# Edits to a minibinder against a Sordariales But2 domain protein

The target was the ubiquitin 3 binding protein But2 C-terminal domain-containing protein from Sordariales.

Target sequence: MQFSTLLITLSAAVGLTLAAPTAHSTCRRVQADATLLNVTNHPLLNVYQPQVISFSVPLKTVRRGPCALVADFPAGYSILDSSVQQGGPTLPINVIDVDGPAPGNSIGNIHFPSTVPDQKTKEAAKLTINSFRCREEMTFRFEVAGDGQVMFMTNGNYGLFMEFDC

Starting binder sequence: QELSDDQEEQVMAVFNNLKSQYPQYDSEDFEEAYDELVEAAKKAGDDDQEMQRLLFQVYQKFLEKHQ

Backbone model:
């Protein structure tokens, strides 16, 4: 007479952790040092084109950590994903520490919320990739973990950020 | 109409990436792609999300044409 309520409670617990309060974000943020993220991997063609992205944090004015690497996209954003364009699932992206405490190691494996061409998204999306002790320069390598290409614009309003003082 | 500084920056980001990722194509192909990127930006005007969508369509069209 034992039935699993764990699936319901696990879903609720996952939803609670994913729904961290963002309604009154007091976070500061800095943008990536690039205006475009574009990463490609075609292993059978021996093509591997990762991208190194850096963030300059004004460490002297940081009041509190951690520093969180985030991807933040408003409604109507565009992300090119070659798998999605062919009707497949979103491509996995590895994010690798370059100049932090675990250089060369993955600090995230994520999927950007990509769309098909000519389709505008109705909902904003915000993903937290990982968190770290704040450093004045923070550098990561992004790479496709599958076979294909992922591309999106990044700037002061959307894309990749380092957030702090949350 | 001329592009804003922000539009020019976005066009150049996409164009320079296209050239760096696919250096095997010739200069005439890239000149055509650049012209199409500029026209896409003009069509989008100040709609930033539409601009991204149109620029990426030009990028994808370039790749499909040169397969």
């Amino acid at each position: 007479m034992q039935f699993s309520t764990l699936l319901i409670t696990l879903s609720a617990a996952v939803g609670l952790t994913l729904a961290a309060p963002t309604a009154h974000s007091t976070c500061r943020r800095v943008q990536a040092d690039a205006t475009l993220l574009n990463v490609t991997n075609h292993p059978l063609l021996n093509v591997y084109q990762p991208q190194v992205i850096s963030f300059s944090v004004p460490l002297k004015t940081v009041r509190r950590g951690p520093c969180a690497l985030v991807a933040d996209f408003p409604a109507g954003y565009s992300i090119l994903d070659s798998s999605v364009q062919q009707g497949g699932p979103t491509l996995p992206i590895n994010v690798i520490d370059v100049d932090g405490p675990a250089p060369g190691n993955s600090i995230g494996n994520i999927h950007f919320p990509s769309t098909v061409p000519d389709q505008k998204t109705k909902e904003a999306a915000k993903l937290t990739i990982n968190s770290f002790r704040c450093r004045e320069e923070m550098t990561f390598r992004f790479e496709v973990a599958g076979d294909g290409q992922v591309m999106f614009m990044t700037n002061g309003n959307y894309g990749l950020f380092m957030e702090f003082d949350c | 109409q001329e592009l804003s500084d922000d539009q020019e920056e976005q066009v150049m980001a996409v164009f320079n990436n296209l050239k760096s990722q696919y250096p095997q194509y010739d200069s005439e192909d890239f000149e055509e792609a650049y012209d199409e990127l500029v026209e896409a930006a003009k069509k989008a005007g100040d709609d930033d999300q539409e601009m991204q969508r149109l620029l990426f369509q030009v990028y994808q069209k370039f790749l499909e044409k040169h397969q």

All structures and changes in binding described here were predicted by computation rather than measured in experiments.

## D48Y

D48Y, in binder helix 3, was predicted to impair binding relative to the starting design, which remained the reference. D48 had hydrogen-bonded to target Y158. The variant could not be placed reliably on the target, so loss of that bond was only a possible explanation.

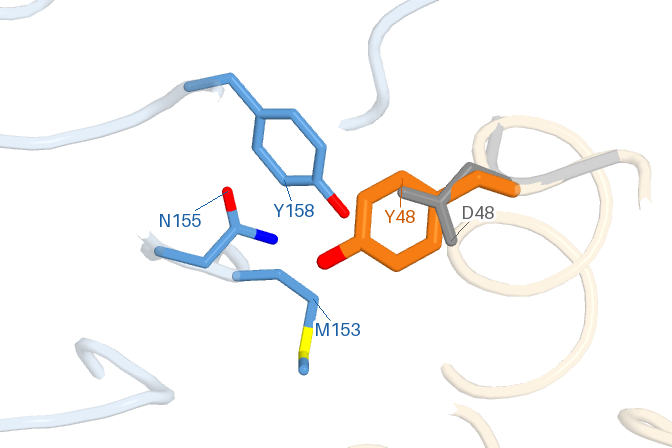
D48Y laid onto the earlier design's pose near target M153, N155 and Y158, with the old side chain gray, the new one orange and target residues blue. The close-ups each come from a single predicted structure, whose polar contacts are dashed; the text follows the consensus of the predictions, so the two can differ.

## N17H

With N17H in helix 1, computed binding went down sharply, and the edit was dropped. N17 had packed against target strand residues L36 and N38 and hydrogen-bonded to N38. No dependable binding mode emerged for histidine, whose larger ring may not have fitted where the small amide did.

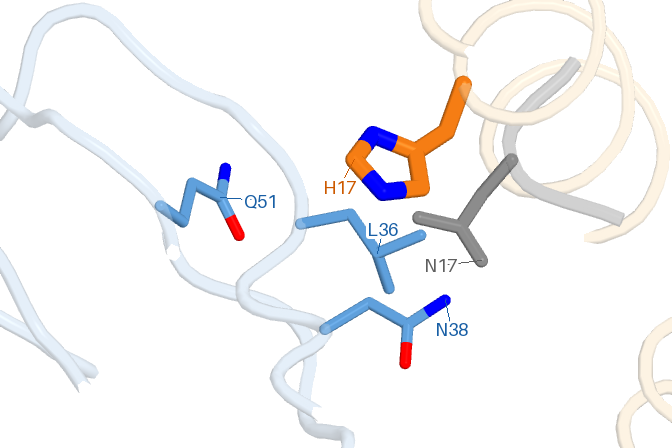
N17H beside target L36, N38 and Q51.

## R53Y/F56E

The helix 3 pair R53Y/F56E was expected to reduce affinity and was not kept. R53 had only grazed the target, whereas F56 had rested on a largely hydrophobic patch of target L36, S78, L80, M151, F152 and M153. Burying a carboxylate there was probably costly, but the variant's placement was uncertain and neither edit was tested alone.

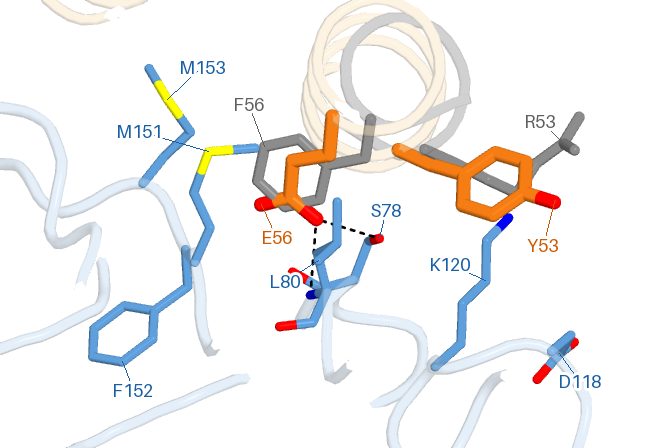
R53Y/F56E with target S78, L80, D118, K120 and M151 to M153.

## L63F

L63F in helix 3 left predicted binding essentially unchanged, and the reference kept leucine. L63 had made marginal contact with target Q149, while the phenylalanine packed against target H42, with no evident benefit.

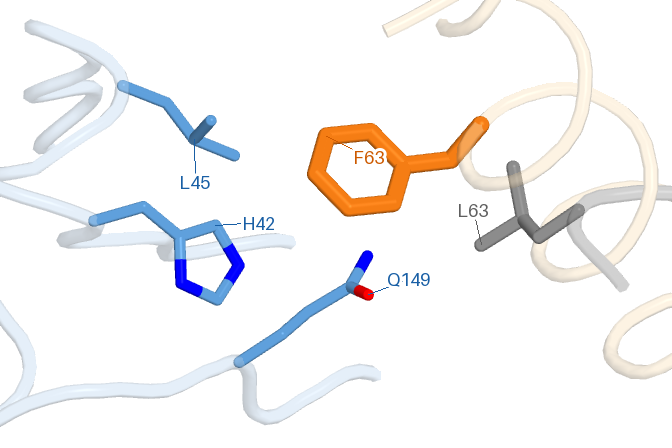
L63F near target H42, L45 and Q149.

## Q52S

Q52S in helix 3 improved predicted binding and became the reference. Q52 had packed against target M153 and Y158 and hydrogen-bonded to Y158, but serine only brushed them. Elsewhere, binder E9 gained a hydrogen bond to target T35, binder A13 packed against T35, and binder Q49 met target Y77. The smaller side chain may have let both helices settle more favorably.

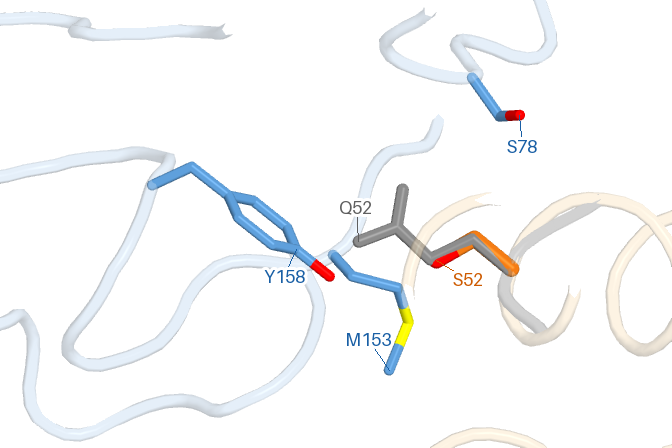
Q52S near target S78, M153 and Y158, with the old binder laid onto the new pose.

## R53H/L63Q

For R53H/L63Q, both in helix 3, computed binding went up, and the pair was carried forward. R53 had placed its positive charge close to target K120; the mostly neutral histidine kept the packing without that like-charge pairing. Q63 hydrogen-bonded to target Q149, which leucine's side chain could not do. Either edit or both could have produced the gain.

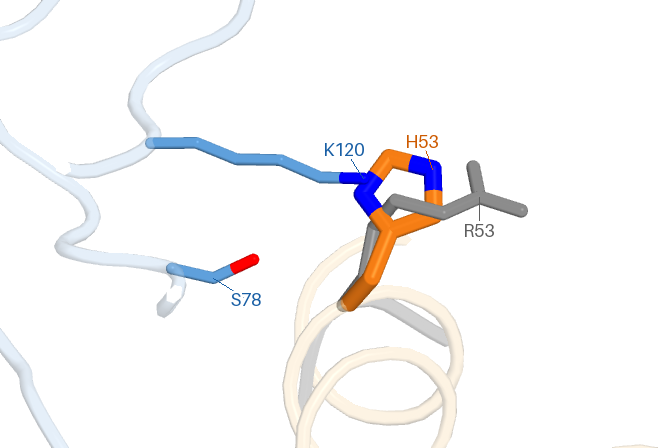
R53H beside target S78 and K120.

## Q21R

Q21R in helix 1 was expected to enhance affinity and joined the reference. Arginine retained glutamine's hydrogen bond to target Q49, added one to the backbone of target N38, and packed against both residues. Its greater reach and multiple hydrogen-bond donors plausibly suited these strand positions. The binder's own Q49 also gained a backbone hydrogen bond to target S78.

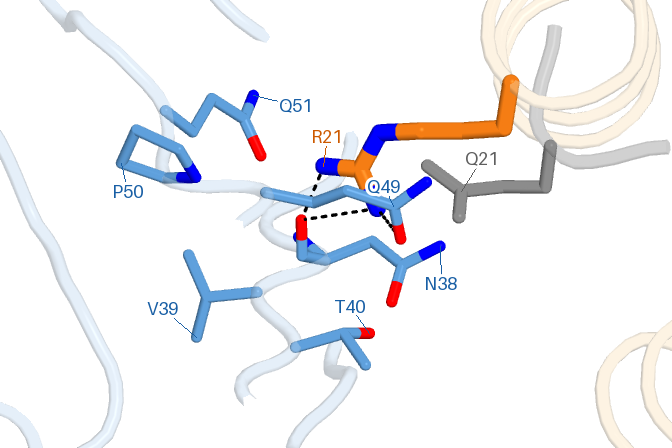
Q21R with target N38 to T40 and Q49 to Q51.

## H53D

H53D reduced predicted binding, so histidine stayed. H53 had packed against target loop residue K120, and aspartate formed a salt bridge with it. Binder V14 also gained packing with target M153, and binder R21 a hydrogen bond to target T40. These seemingly favorable contacts did not explain the decline.

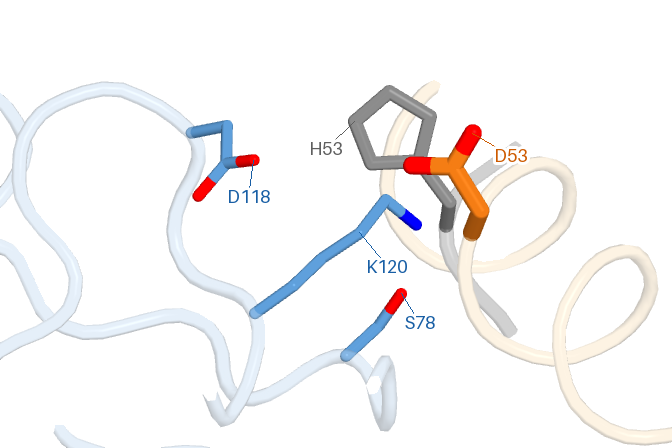
H53D near target S78, D118 and K120.

## L18A/H53D

L18A/H53D was predicted to impair binding and was set aside. Position 18 in helix 1 had no persistent target contact before or after. This time D53 packed against target K120 without a salt bridge, and binder Q49 lost its backbone bond to target S78. Since H53D had been unfavorable alone, it probably contributed, while the effect of L18A remained unresolved.

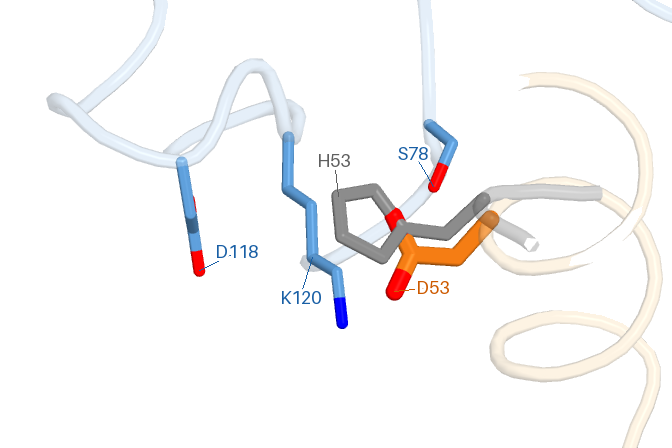
H53D in the paired variant, with target S78, D118 and K120.

## V14W

V14W in helix 1 greatly reduced predicted binding and was discarded. Valine had packed against target L36, and tryptophan also reached target M151 and M153. Although other contacts appeared, binder E9 and A13 lost hold of target T35, and binder Q49 left target G76. The bulky ring may have shifted the binder out of a better fit.

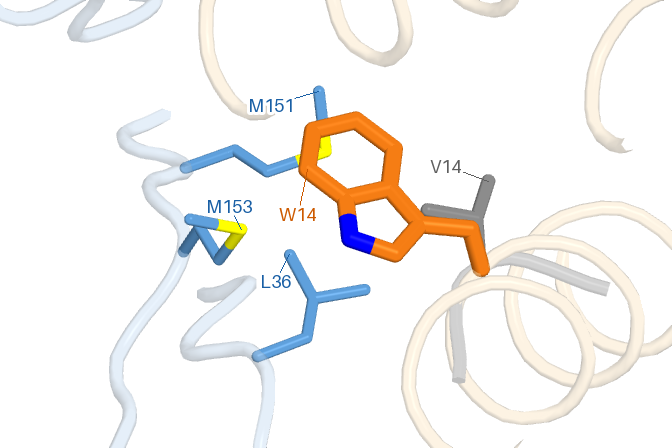
V14W against target L36, M151 and M153.

## D48E/Q49P

D48E/Q49P in helix 3 was predicted to improve binding and became the reference. The longer glutamate kept aspartate's contacts with target Y158 and added a hydrogen bond to target N155. Proline gave up glutamine's contacts with target G76 and S78 and packed against target Y77. Both extra reach and ring packing may have suited these loops, but their contributions were not separated.

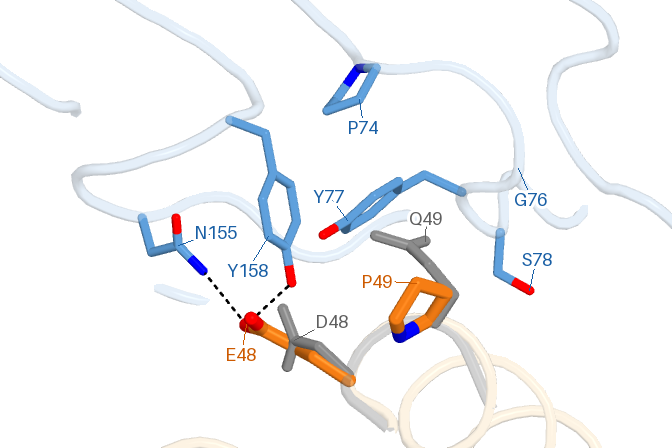
D48E/Q49P among target G76, Y77, S78, N155 and Y158.

## F56I

After F56I, computed binding went up, and the edit was retained. Isoleucine no longer reached target L36 but still packed against target S78, L80, M151, F152 and M153. Binder Q10, V14 and E48 gained contacts with target T35, M153 and Y77, respectively, while some others lapsed, including the bond from E48 to target N155. A more compact hydrophobic residue may have allowed closer seating.

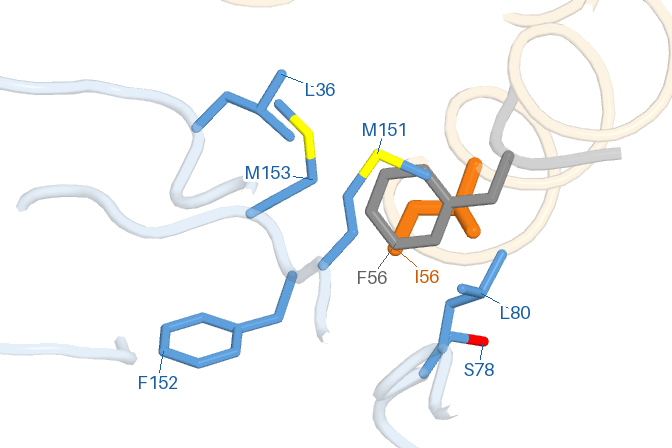
F56I with target L36, S78, L80 and M151 to M153.

## E48T

E48T was expected to reduce affinity, and glutamate was kept. In the reference, E48 hydrogen-bonded to target Y77 and N157 and packed against both and target Y158. Threonine scarcely reached this site, and new contacts from binder P49 and S52 apparently did not compensate. Together with D48Y, this suggested a preference for a carboxylate here.

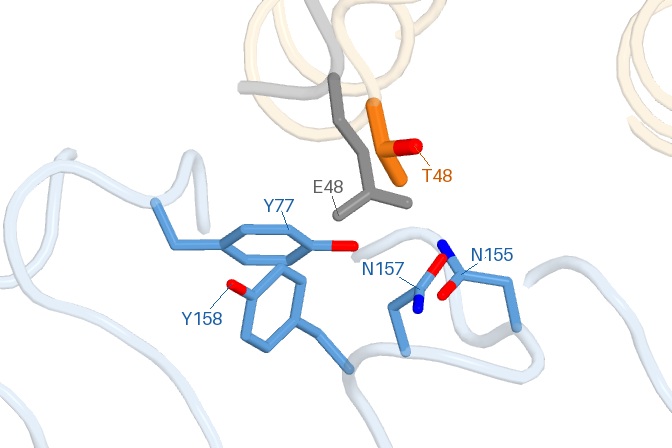
E48T near target Y77, N155, N157 and Y158.

## A13T

With A13T in helix 1, predicted binding was reduced, leaving the reference as it was. Alanine had packed against target T35, and threonine additionally contacted target L36. The contacts did not account for the loss, although β-branched threonine generally favors helices less than alanine does.

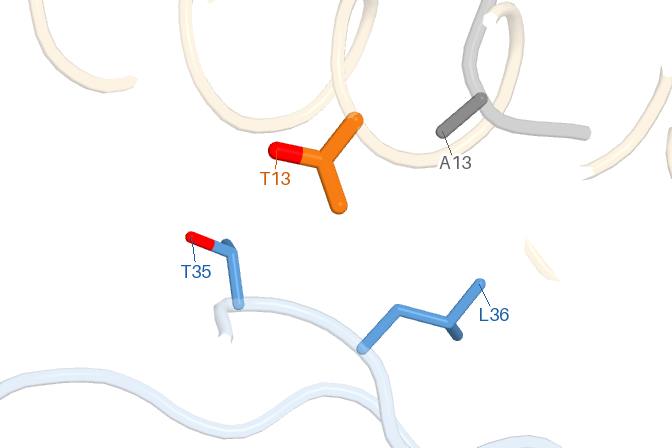
A13T beside target T35 and L36.

## L55V/Y59W

L55V/Y59W in helix 3 sent computed binding steeply down and was not adopted. The shorter valine largely lost leucine's packing against target M153. Tryptophan packed against target N38 and M151 but lacked tyrosine's hydrogen bond to N38, and binder E48 lost its contacts with target Y77. Either edit could have been responsible.

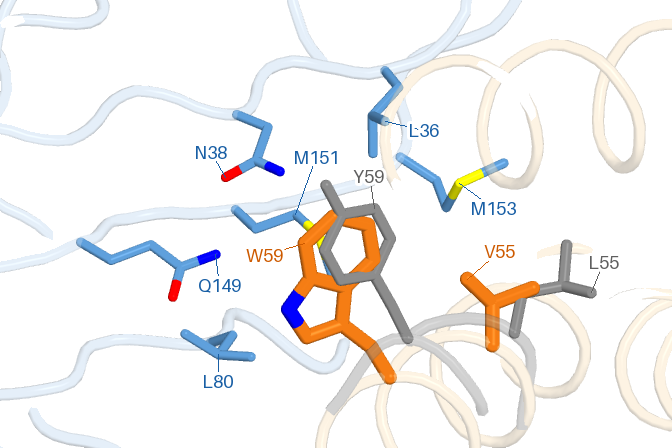
L55V/Y59W with target L36, N38, L80, Q149, M151 and M153.

## E9Y/Y59F

E9Y/Y59F, spanning helices 1 and 3, was predicted to impair binding and was dropped. Y9 replaced glutamate's hydrogen bond to target T35 with packing. F59 still lay against target M151 but had no hydroxyl to bond with target N38. The lost bonds were a plausible cause, though their separate costs were unknown.

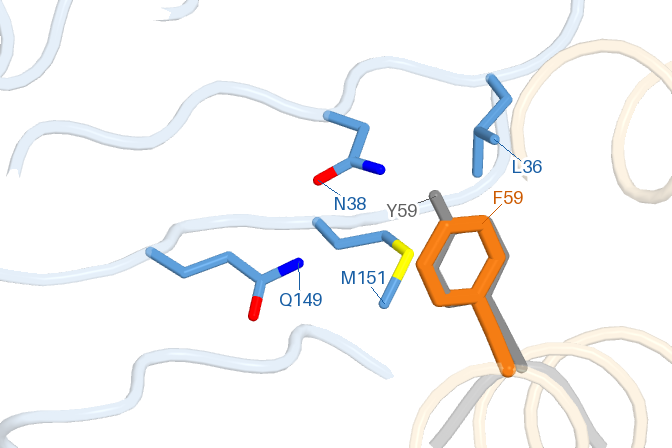
Y59F near target L36, N38, Q149 and M151.

## D6N

D6N in helix 1 made no appreciable difference to predicted binding and was not carried forward. Neither side chain held a lasting contact with the target. Binder E48 lost its packing against target Y158 without apparent cost.

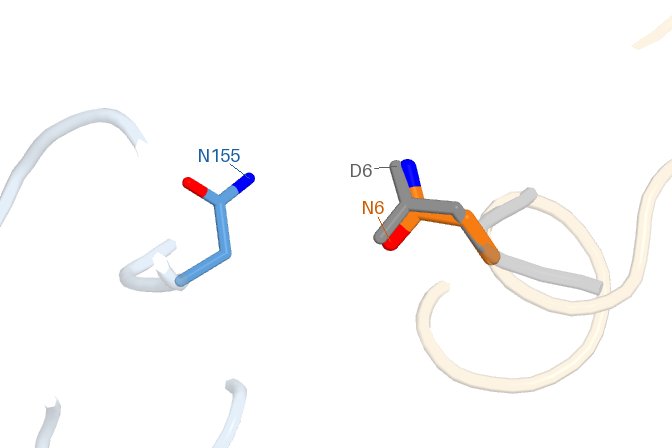
D6N shown with target N155.

## Final design and target preferences

The best design combined Q21R/D48E/Q49P/Q52S/R53H/F56I/L63Q. Its predicted binding was greatly improved over the start, and its interface was modelled with confidence.

Final binder sequence: QELSDDQEEQVMAVFNNLKSRYPQYDSEDFEEAYDELVEAAKKAGDDEPEMSHLLIQVYQKFQEKHQ

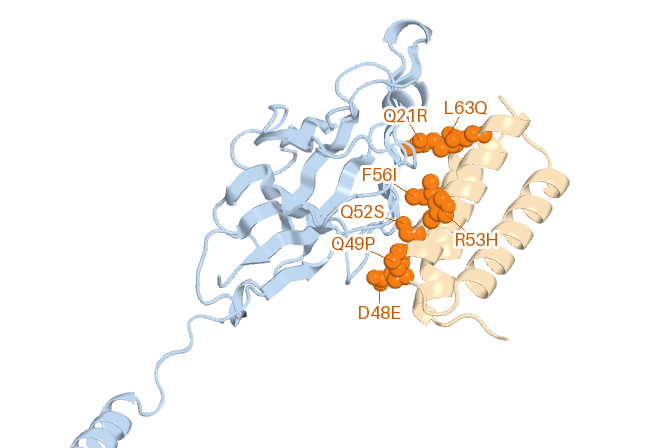
The final complex, with the target pale blue, the binder pale orange and side chains that differ from the start as orange spheres.

The predictions favored a hydrophobic center on binder helix 3, with I56 on target L80 and M151 to M153, L55 on target M153, and a small serine at neighboring position 52. Binder Y59 supplied both a ring for target M151 and a hydroxyl for target N38. On helix 1, they favored compact A13 and V14, with N17 bonding to target N38 and the long R21 bridging target N38 and Q49.

Around this center, the preferred designs had an acidic residue at binder position 48, finally glutamate, facing target Y77, N157 and Y158. Binder E9 bonded to target T35, P49 packed against target Y77, H53 lay beside target K120, and Q63 bonded to target Q149, although support for these choices came mostly from paired edits.

The predictions argued against larger residues at binder positions 13, 14 and 17, tyrosine or threonine at 48, and aspartate at 53, even with a salt bridge. Paired edits also cautioned, less conclusively, against a charge at 56, a shorter side chain at 55 and loss of the hydroxyl at 59. Overall, they favored side chains sized to their sites and well-placed hydrogen bonds over added bulk.